The starting design is a 79-residue minibinder that lays its second and third helices across a largely hydrophobic set of strands in its target, a DUF1805 domain-containing protein from Thermoprotei.

Target sequence: MSLPYTSVHVKLVEVNGSKLLGVEIELPNAPPLIVLRGNRGFIMCGYLDIKVADKLGLVAGRVVGVSSVDELLDKEIVEASSKAIELGIKPGVKVKEVINVL

Starting design: SIFKFSEKAKRIIIKFLRKMLEALESGESEETLYEIAESALNELTREVGPEEIAEFIMIMMDAFDKDFVREQLRELESS

Co-folded model of the target and the binder:
């Protein structure tokens, strides 16, 4: 039991003293699924359905065009749940600018 | 639960939650918890599409809390 698990990575990510959970999933013939989660909320790639996140009252932001958690940090948020917007996690803001809010 | 999982996904998720609960109750290392999560995600990527995977990830993000895990198991096992 070894190589099949290399397509999924769940790891600790530290940015400016904040500890976050990173998830990177390779998918067959599709863009990878990328998530960065903090204590209060999370940022996910284009697979995120913001309407579902909103109904659940989650603090959630969506980015596009990412292949890793590292790339996600430099991306701008393109959609955000109502709860995320209240915290400053909103369209046009870079993920790295709101890390301490997550 | 607002999530509607296929029977394949539901079985994988229940197995995941049971393993997480056992590990949390036993005080297993953080590395062990991550391995359980990776194993479940690997199984799901072979069985379901990205929409169900994204919904599972919303569950997984809170699955490091024993009370949340117990609640989710009750919900899924009764549905």
């Amino acid at each position: 039991m070894s190589l099949p698990y290399t397509s999924v990575h769940v790891k600790l990510v530290e940015v400016n003293g904040s500890k976050l959970l990173g998830v990177e999933i390779e998918l067959p013939n599709a863009p990878p699924l990328i998530v960065l989660r903090g204590n209060r909320g999370f940022i996910m790639c284009g697979y995120l359905d913001i309407k579902v996140a909103d109904k659940l009252g989650l603090v959630a932001g969506r980015v596009v065009g990412v292949s890793s958690v590292d790339e996600l940090l430099d991306k701008e948020i393109v959609e955000a749940s109502s709860k995320a917007i209240e915290l400053g996690i909103k369209p046009g803001v870079k993920v790295k600018e709101v890390i301490n809010v997550l | 639960s607002i999530f509607k999982f296929s029977e394949k996904a539901k079985r994988i998720i229940i197995k995941f939650l049971r393993k997480m609960l056992e590990a949390l109750e036993s005080g297993e290392s953080e590395e062990t918890l991550y391995e359980i999560a990776e194993s479940a995600l690997n199984e799901l990527t072979r069985e379901v599409g990205p929409e169900e995977i994204a919904e599972f990830i919303m569950i997984m993000m809170d699955a490091f809390d024993k009370d949340f895990v117990r609640e989710q198991l009750r919900e899924l096992e009764s549905s």

On helix 2, the binder's Tyr34, Glu38, Leu41 and Asn42 follow the strand bearing target Val8 and Val10. On helix 3, binder Pro50 meets target Tyr47, binder Ile57 and Met58 cover nonpolar patches, and binder Asp62 forms a salt bridge with target Arg37. Every structure here, like every gain, loss or tie, is computed rather than measured. All replacements are in the binder.

What is the predicted effect of N42Q with M58I on binding?

Prediction: Strongly positive, and this candidate becomes the current lead. Binder Gln42 keeps the contact with target Val8. Ile58 holds target Phe42 but gives up Leu48, Val52 and Leu58, while binder Phe3 picks up target Val52. A stiffer side chain may suit position 58, though neither replacement can be credited alone.

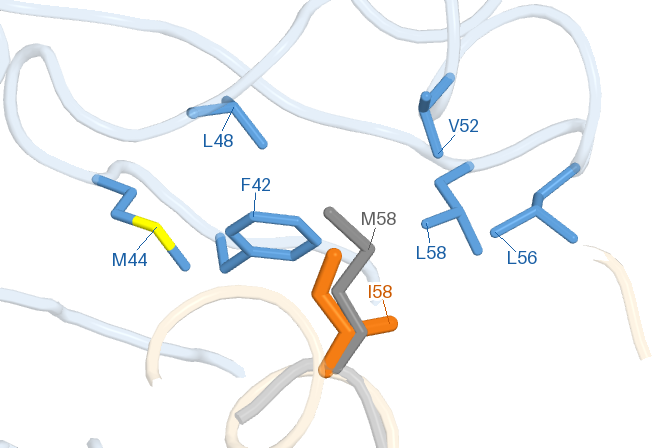
M58I near target Phe42, Leu48 and Val52, with the old side chain gray, the new one orange and target residues blue. Here and below, any dashes link polar atoms that lie close in one sampled model; a bond that most other predictions lack is treated as absent in the text.

If the current lead carried E38W and A54W, would its modelled binding get stronger?

Prediction: No, it would weaken sharply, with no reliable placement on the target. Binder Glu38 normally hydrogen-bonds to the backbone of target Val10, and binder Ala54 just grazes target Leu33, Met44 and Tyr47. Tryptophan cannot mimic a carboxylate and may be too bulky at either site.

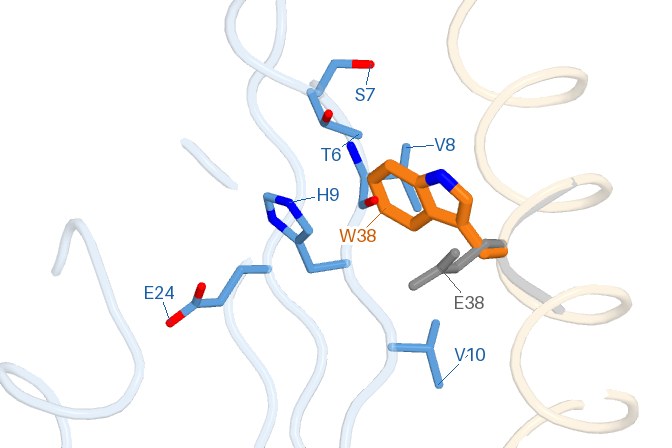
E38W overlaid on the current lead's pose, beside target Val8, His9 and Val10.

Are E38K and I58L together expected to harm binding?

Prediction: Yes, severely. Lys38 loses the backbone hydrogen bond and only brushes target Val8, while binder Tyr34 leaves target Val10, Lys11 and Leu12. Leu58 regains target Leu48, Val52 and Leu58, which apparently cannot make up for the loosened helix 2.

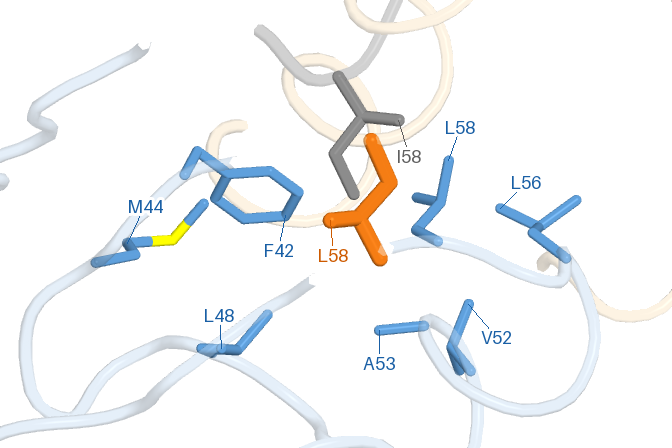
I58L among target Phe42, Leu48, Val52 and Leu58.

Does the candidate with E38K and I57T show higher computed affinity than the current lead?

Prediction: No, much lower. Thr57 keeps target Leu33 and Val35 and adds Met44, but Lys38 retains only target Val8. Lysine cannot accept a hydrogen bond from a backbone amide as glutamate can, a plausible source of the loss.

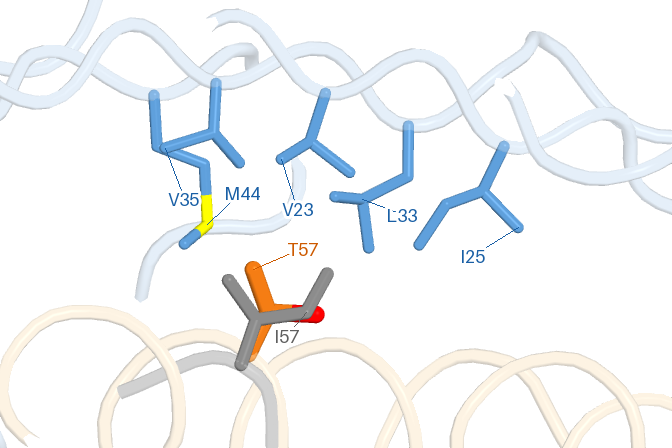
I57T facing target Leu33, Val35 and Met44.

How do E38K, P50R and I57T together affect predicted binding?

Prediction: Very negatively. Lys38 reaches target Val8 and Val10 this time, yet the hydrogen bond is again missing. Arg50 keeps target Tyr47 but loses Leu27, and Thr57 preserves isoleucine's contacts. Simply lying against the strand may not be enough at position 38.

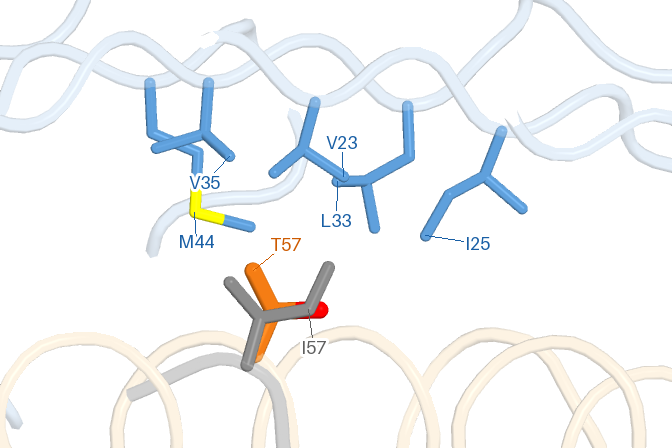
I57T with target Ile25, Leu33 and Val35.

Would Y34E and E51K strengthen binding in the model?

Prediction: No, they would weaken it greatly. Binder Tyr34 spreads over target Val10, Lys11, Leu12 and Leu21, and Glu34 trades that packing for a hydrogen bond to the backbone of target Leu12. Lys51 gives up only a faint touch on target Tyr47, so the missing ring seems the likelier cause.

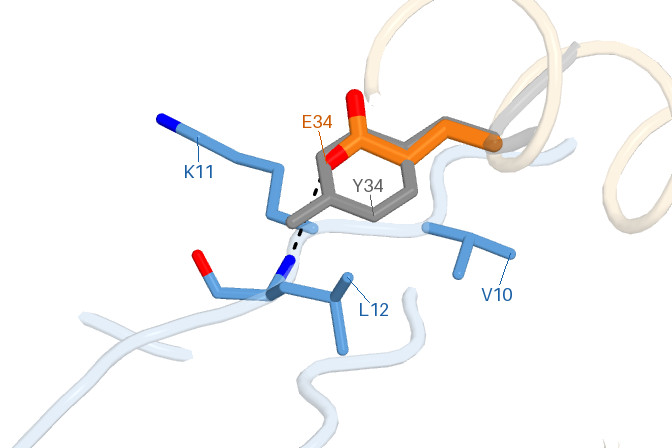
Y34E beside target Val10, Lys11 and Leu12, with the earlier binder overlaid on the new pose.

Is T45V with E55D likely to hurt predicted binding?

Prediction: Yes, it is likely harmful. Val45 keeps target Leu27 and adds Thr6, while binder position 55 has no lasting contact before or after. Binder Ile58 loses target Phe42, but binder Met61 gains a backbone hydrogen bond to target Arg37. These mixed changes do not clearly explain the decline.

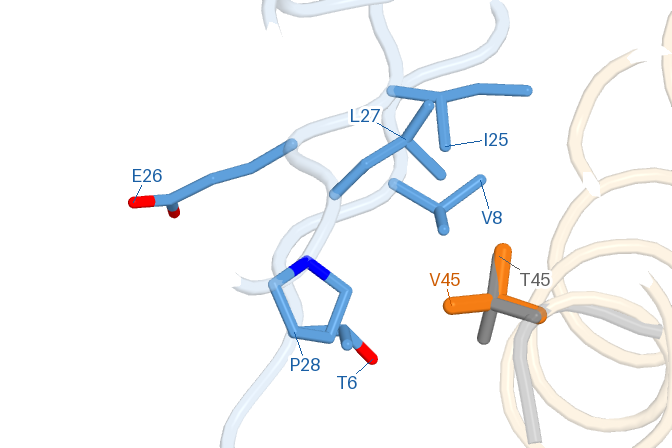
T45V near target Thr6 and Leu27.

Does A37M with G49S enhance modelled affinity over the current lead?

Prediction: No, it is comparable, and neither replacement is kept. Met37 rests on target Val10 just as alanine does, and binder position 49, in a loop, stays clear of the target. There appears to be room for a longer side chain at 37, with no evident reward.

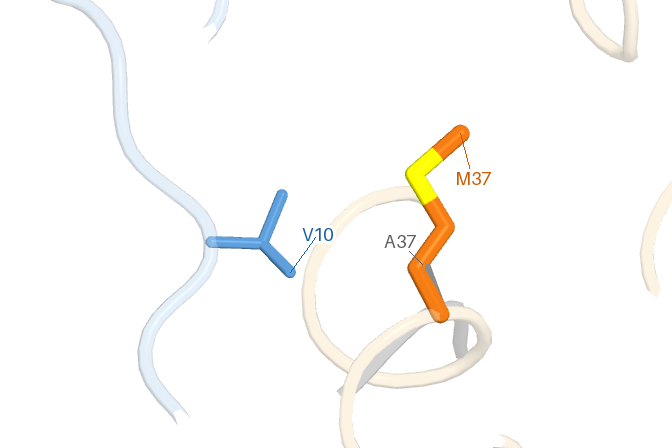
A37M beside target Val10.

What do E38K and P50R do to computed binding?

Prediction: The effect is strongly negative. Lys38 touches target Val10 without the hydrogen bond, Arg50 lets go of target Leu27, and binder Tyr34 slips off target Lys11 and Leu12. The pair therefore does its damage even without I57T.

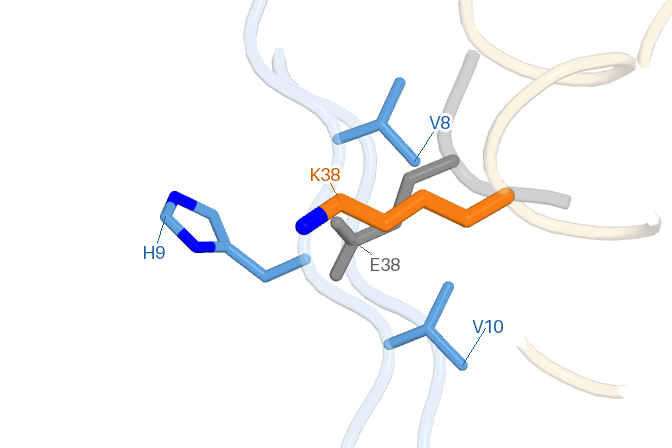
E38K alongside target Val8, His9 and Val10.

If the binder carried E51K and I57T, would its predicted binding get stronger?

Prediction: Yes, it would, and both replacements pass into the current lead. Lys51 has no settled partner, and the smaller Thr57 only skims target Val23, Ile25, Leu33 and Val35. Elsewhere, binder Thr45 gains a hydrogen bond to target Thr6, and binder Ile58 and Met61 reach target Met44 and Leu21, respectively. The helices may seat differently, since the contacts at the replaced sites do not explain the gain.

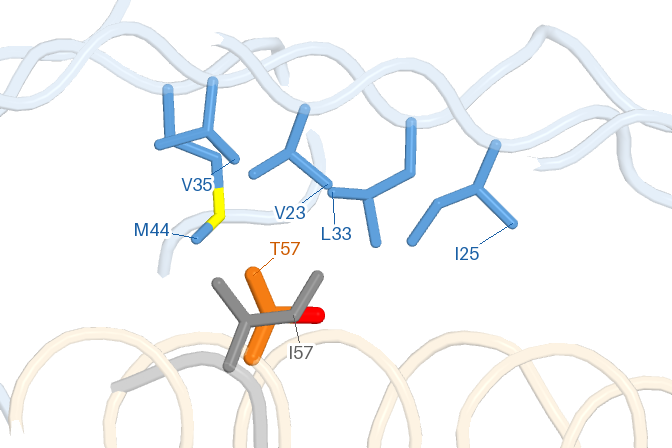
I57T opposite target Val23, Ile25, Leu33 and Val35.

Should we expect E38M and Q42L to harm binding?

Prediction: Yes, badly. Met38 loses the backbone hydrogen bond and scarcely reaches target Val8, while Leu42 keeps target Val8 but drops Tyr5. The strand's valines might seem to invite nonpolar partners, but its backbone probably still calls for a polar one.

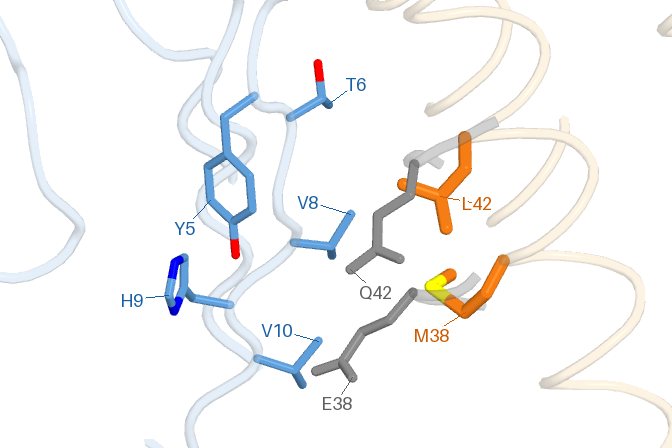
E38M and Q42L near target Tyr5, Val8 and Val10.

Does the candidate with Y34E and Q42K improve on the current lead's predicted affinity?

Prediction: No, it falls far short. Glu34 touches target Val10 and Lys11 and hydrogen-bonds to the Leu12 backbone, but loses Leu21, and Lys42 drops target Tyr5. Even a new salt bridge from binder Glu30 to target Lys19 brings no rescue. Again, polar contacts seem a poor exchange for the ring.

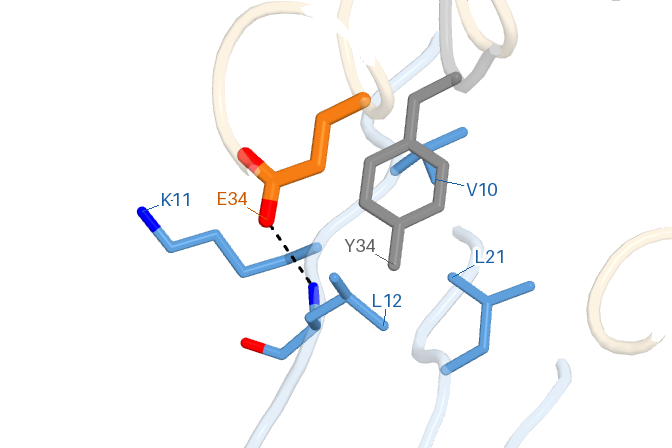
Y34E with target Val10, Lys11, Leu12 and Leu21.

What is the effect of F3V and P50M on modelled binding?

Prediction: Sharply negative. Binder Phe3 lies against Val52 and Leu56 on a target helix, a contact the shorter valine does not maintain. Met50 keeps target Leu27 and Tyr47 and adds Leu33. The lost aromatic contact may be responsible, as may the loss of proline's rigidity at the start of helix 3.

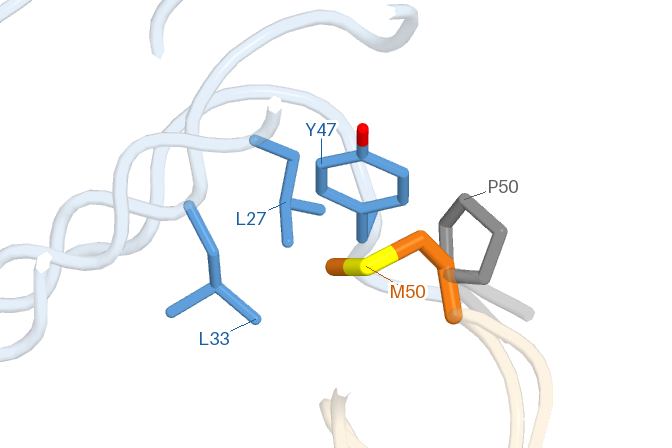
P50M among target Leu27, Leu33 and Tyr47.

With L41Y, Q42V and R46M, would the binder be expected to hold more tightly?

Prediction: Yes, it would, and this candidate becomes the current lead. Tyr41 keeps leucine's contacts with target Val8 and Ile25 and extends to Val10 and Val23. Val42 stays on target Val8, Met46 makes no lasting contact, and binder Thr57 settles against target Leu33 and Met44. A broad ring spanning the nonpolar strands is an appealing explanation, although its contribution is not isolated.

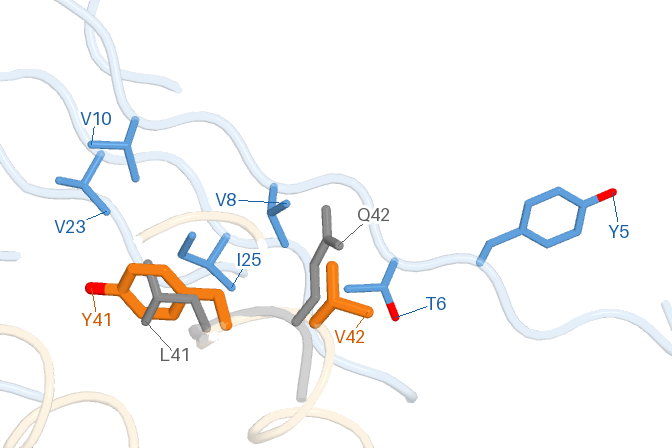
L41Y and Q42V over target Val8, Val10, Val23 and Ile25.

Are P50A, I58L and F64L likely to damage computed binding?

Prediction: Yes, heavily. Ala50 loses target Leu27, and Leu64 loses phenylalanine's light touch on target Leu21. Leu58 adds target Val52 and Leu58 to its contact with Phe42, so a wider reach at this position again fails to offset whatever else is lost.

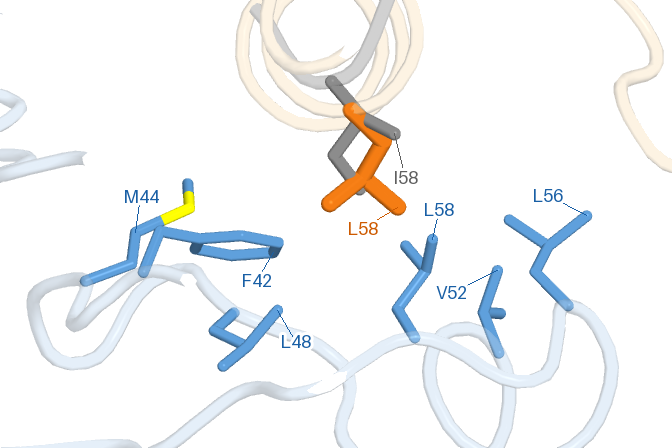
I58L beside target Phe42, Val52 and Leu58.

Does A37T with Y41E raise predicted affinity above that of the current lead?

Prediction: No, it is greatly diminished, and no trustworthy bound arrangement emerges. Binder Ala37 and Tyr41 both rest on target Val10 in the current lead. Glutamate at 41 would put a charge among the target's valines and Ile25, probably at a high cost in shedding water.

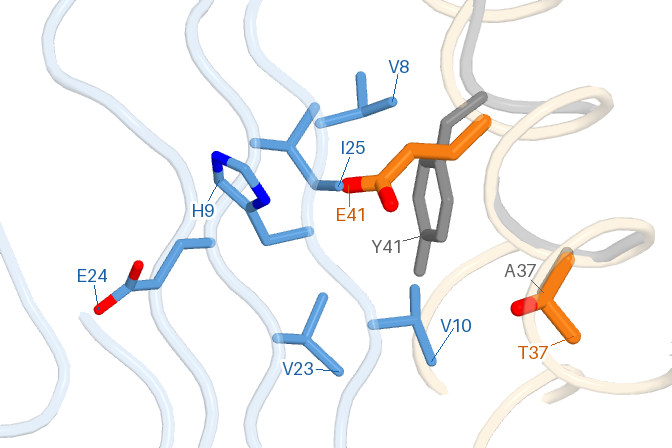
Y41E and A37T overlaid on the current lead's pose, near target Val8, Val10, Val23 and Ile25.

How does modelled binding respond to P50A and A54E?

Prediction: Very negatively, and the binder's position becomes too uncertain to read contacts from. In the current lead, binder Ala54 sits close to target Leu33, Met44 and Tyr47, where a larger, charged side chain may fit poorly. Removing binder Pro50 could contribute too.

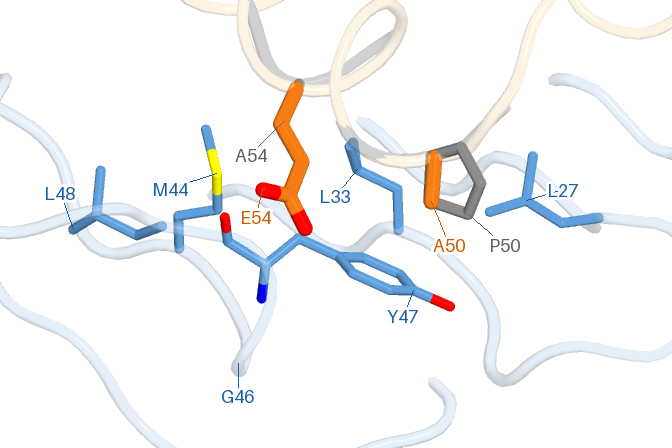
P50A and A54E overlaid on the current lead's pose, by target Leu27, Leu33, Met44 and Tyr47.

Would E38L, P50K and M60I make predicted binding stronger?

Prediction: No, far weaker, with no dependable model of the complex. Leu38 cannot form glutamate's hydrogen bond, Lys50 brings a charge to where proline meets target Leu27 and Tyr47, and Ile60 reshapes a side chain that touches target Val10. Any of these could contribute.

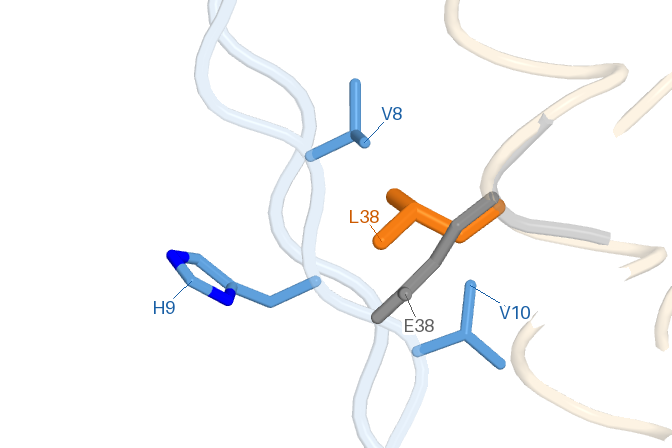
E38L overlaid on the current lead's pose, alongside target Val8, His9 and Val10.

The best design overall is thus the candidate that introduces L41Y, Q42V and R46M. Relative to the start it carries L41Y, N42V, R46M, E51K, I57T and M58I, and it is predicted to bind far better, through a confidently modelled interface.

Final design: SIFKFSEKAKRIIIKFLRKMLEALESGESEETLYEIAESAYVELTMEVGPKEIAEFTIIMMDAFDKDFVREQLRELESS

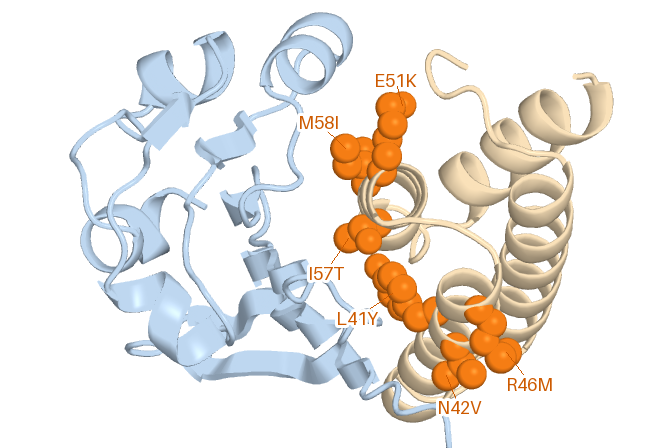
The whole final complex, with the target pale blue, the binder pale orange and side chains that differ from the start as orange spheres.

So what does this target want from a binder? On helix 2, the predictions favor Glu38 hydrogen-bonded to the backbone of target Val10, flanked by aromatic rings at binder positions 34 and 41 that cover the nonpolar strands. On helix 3, they favor Pro50 against target Leu27 and Tyr47, a small Ala54, a compact Thr57, and Ile58 on target Phe42. Binder Ile2 and Phe3 cover the helix around target Leu56, while binder Met61 and Asp62, never varied, engage target Arg37.

Because the replacements come in groups, these preferences are inferences. With that caution, the predictions argue against giving up the hydrogen-bond acceptor at binder position 38, exchanging the rings at 34 or 41 for charges, shrinking Phe3, replacing Pro50, or putting bulk or charge at 54.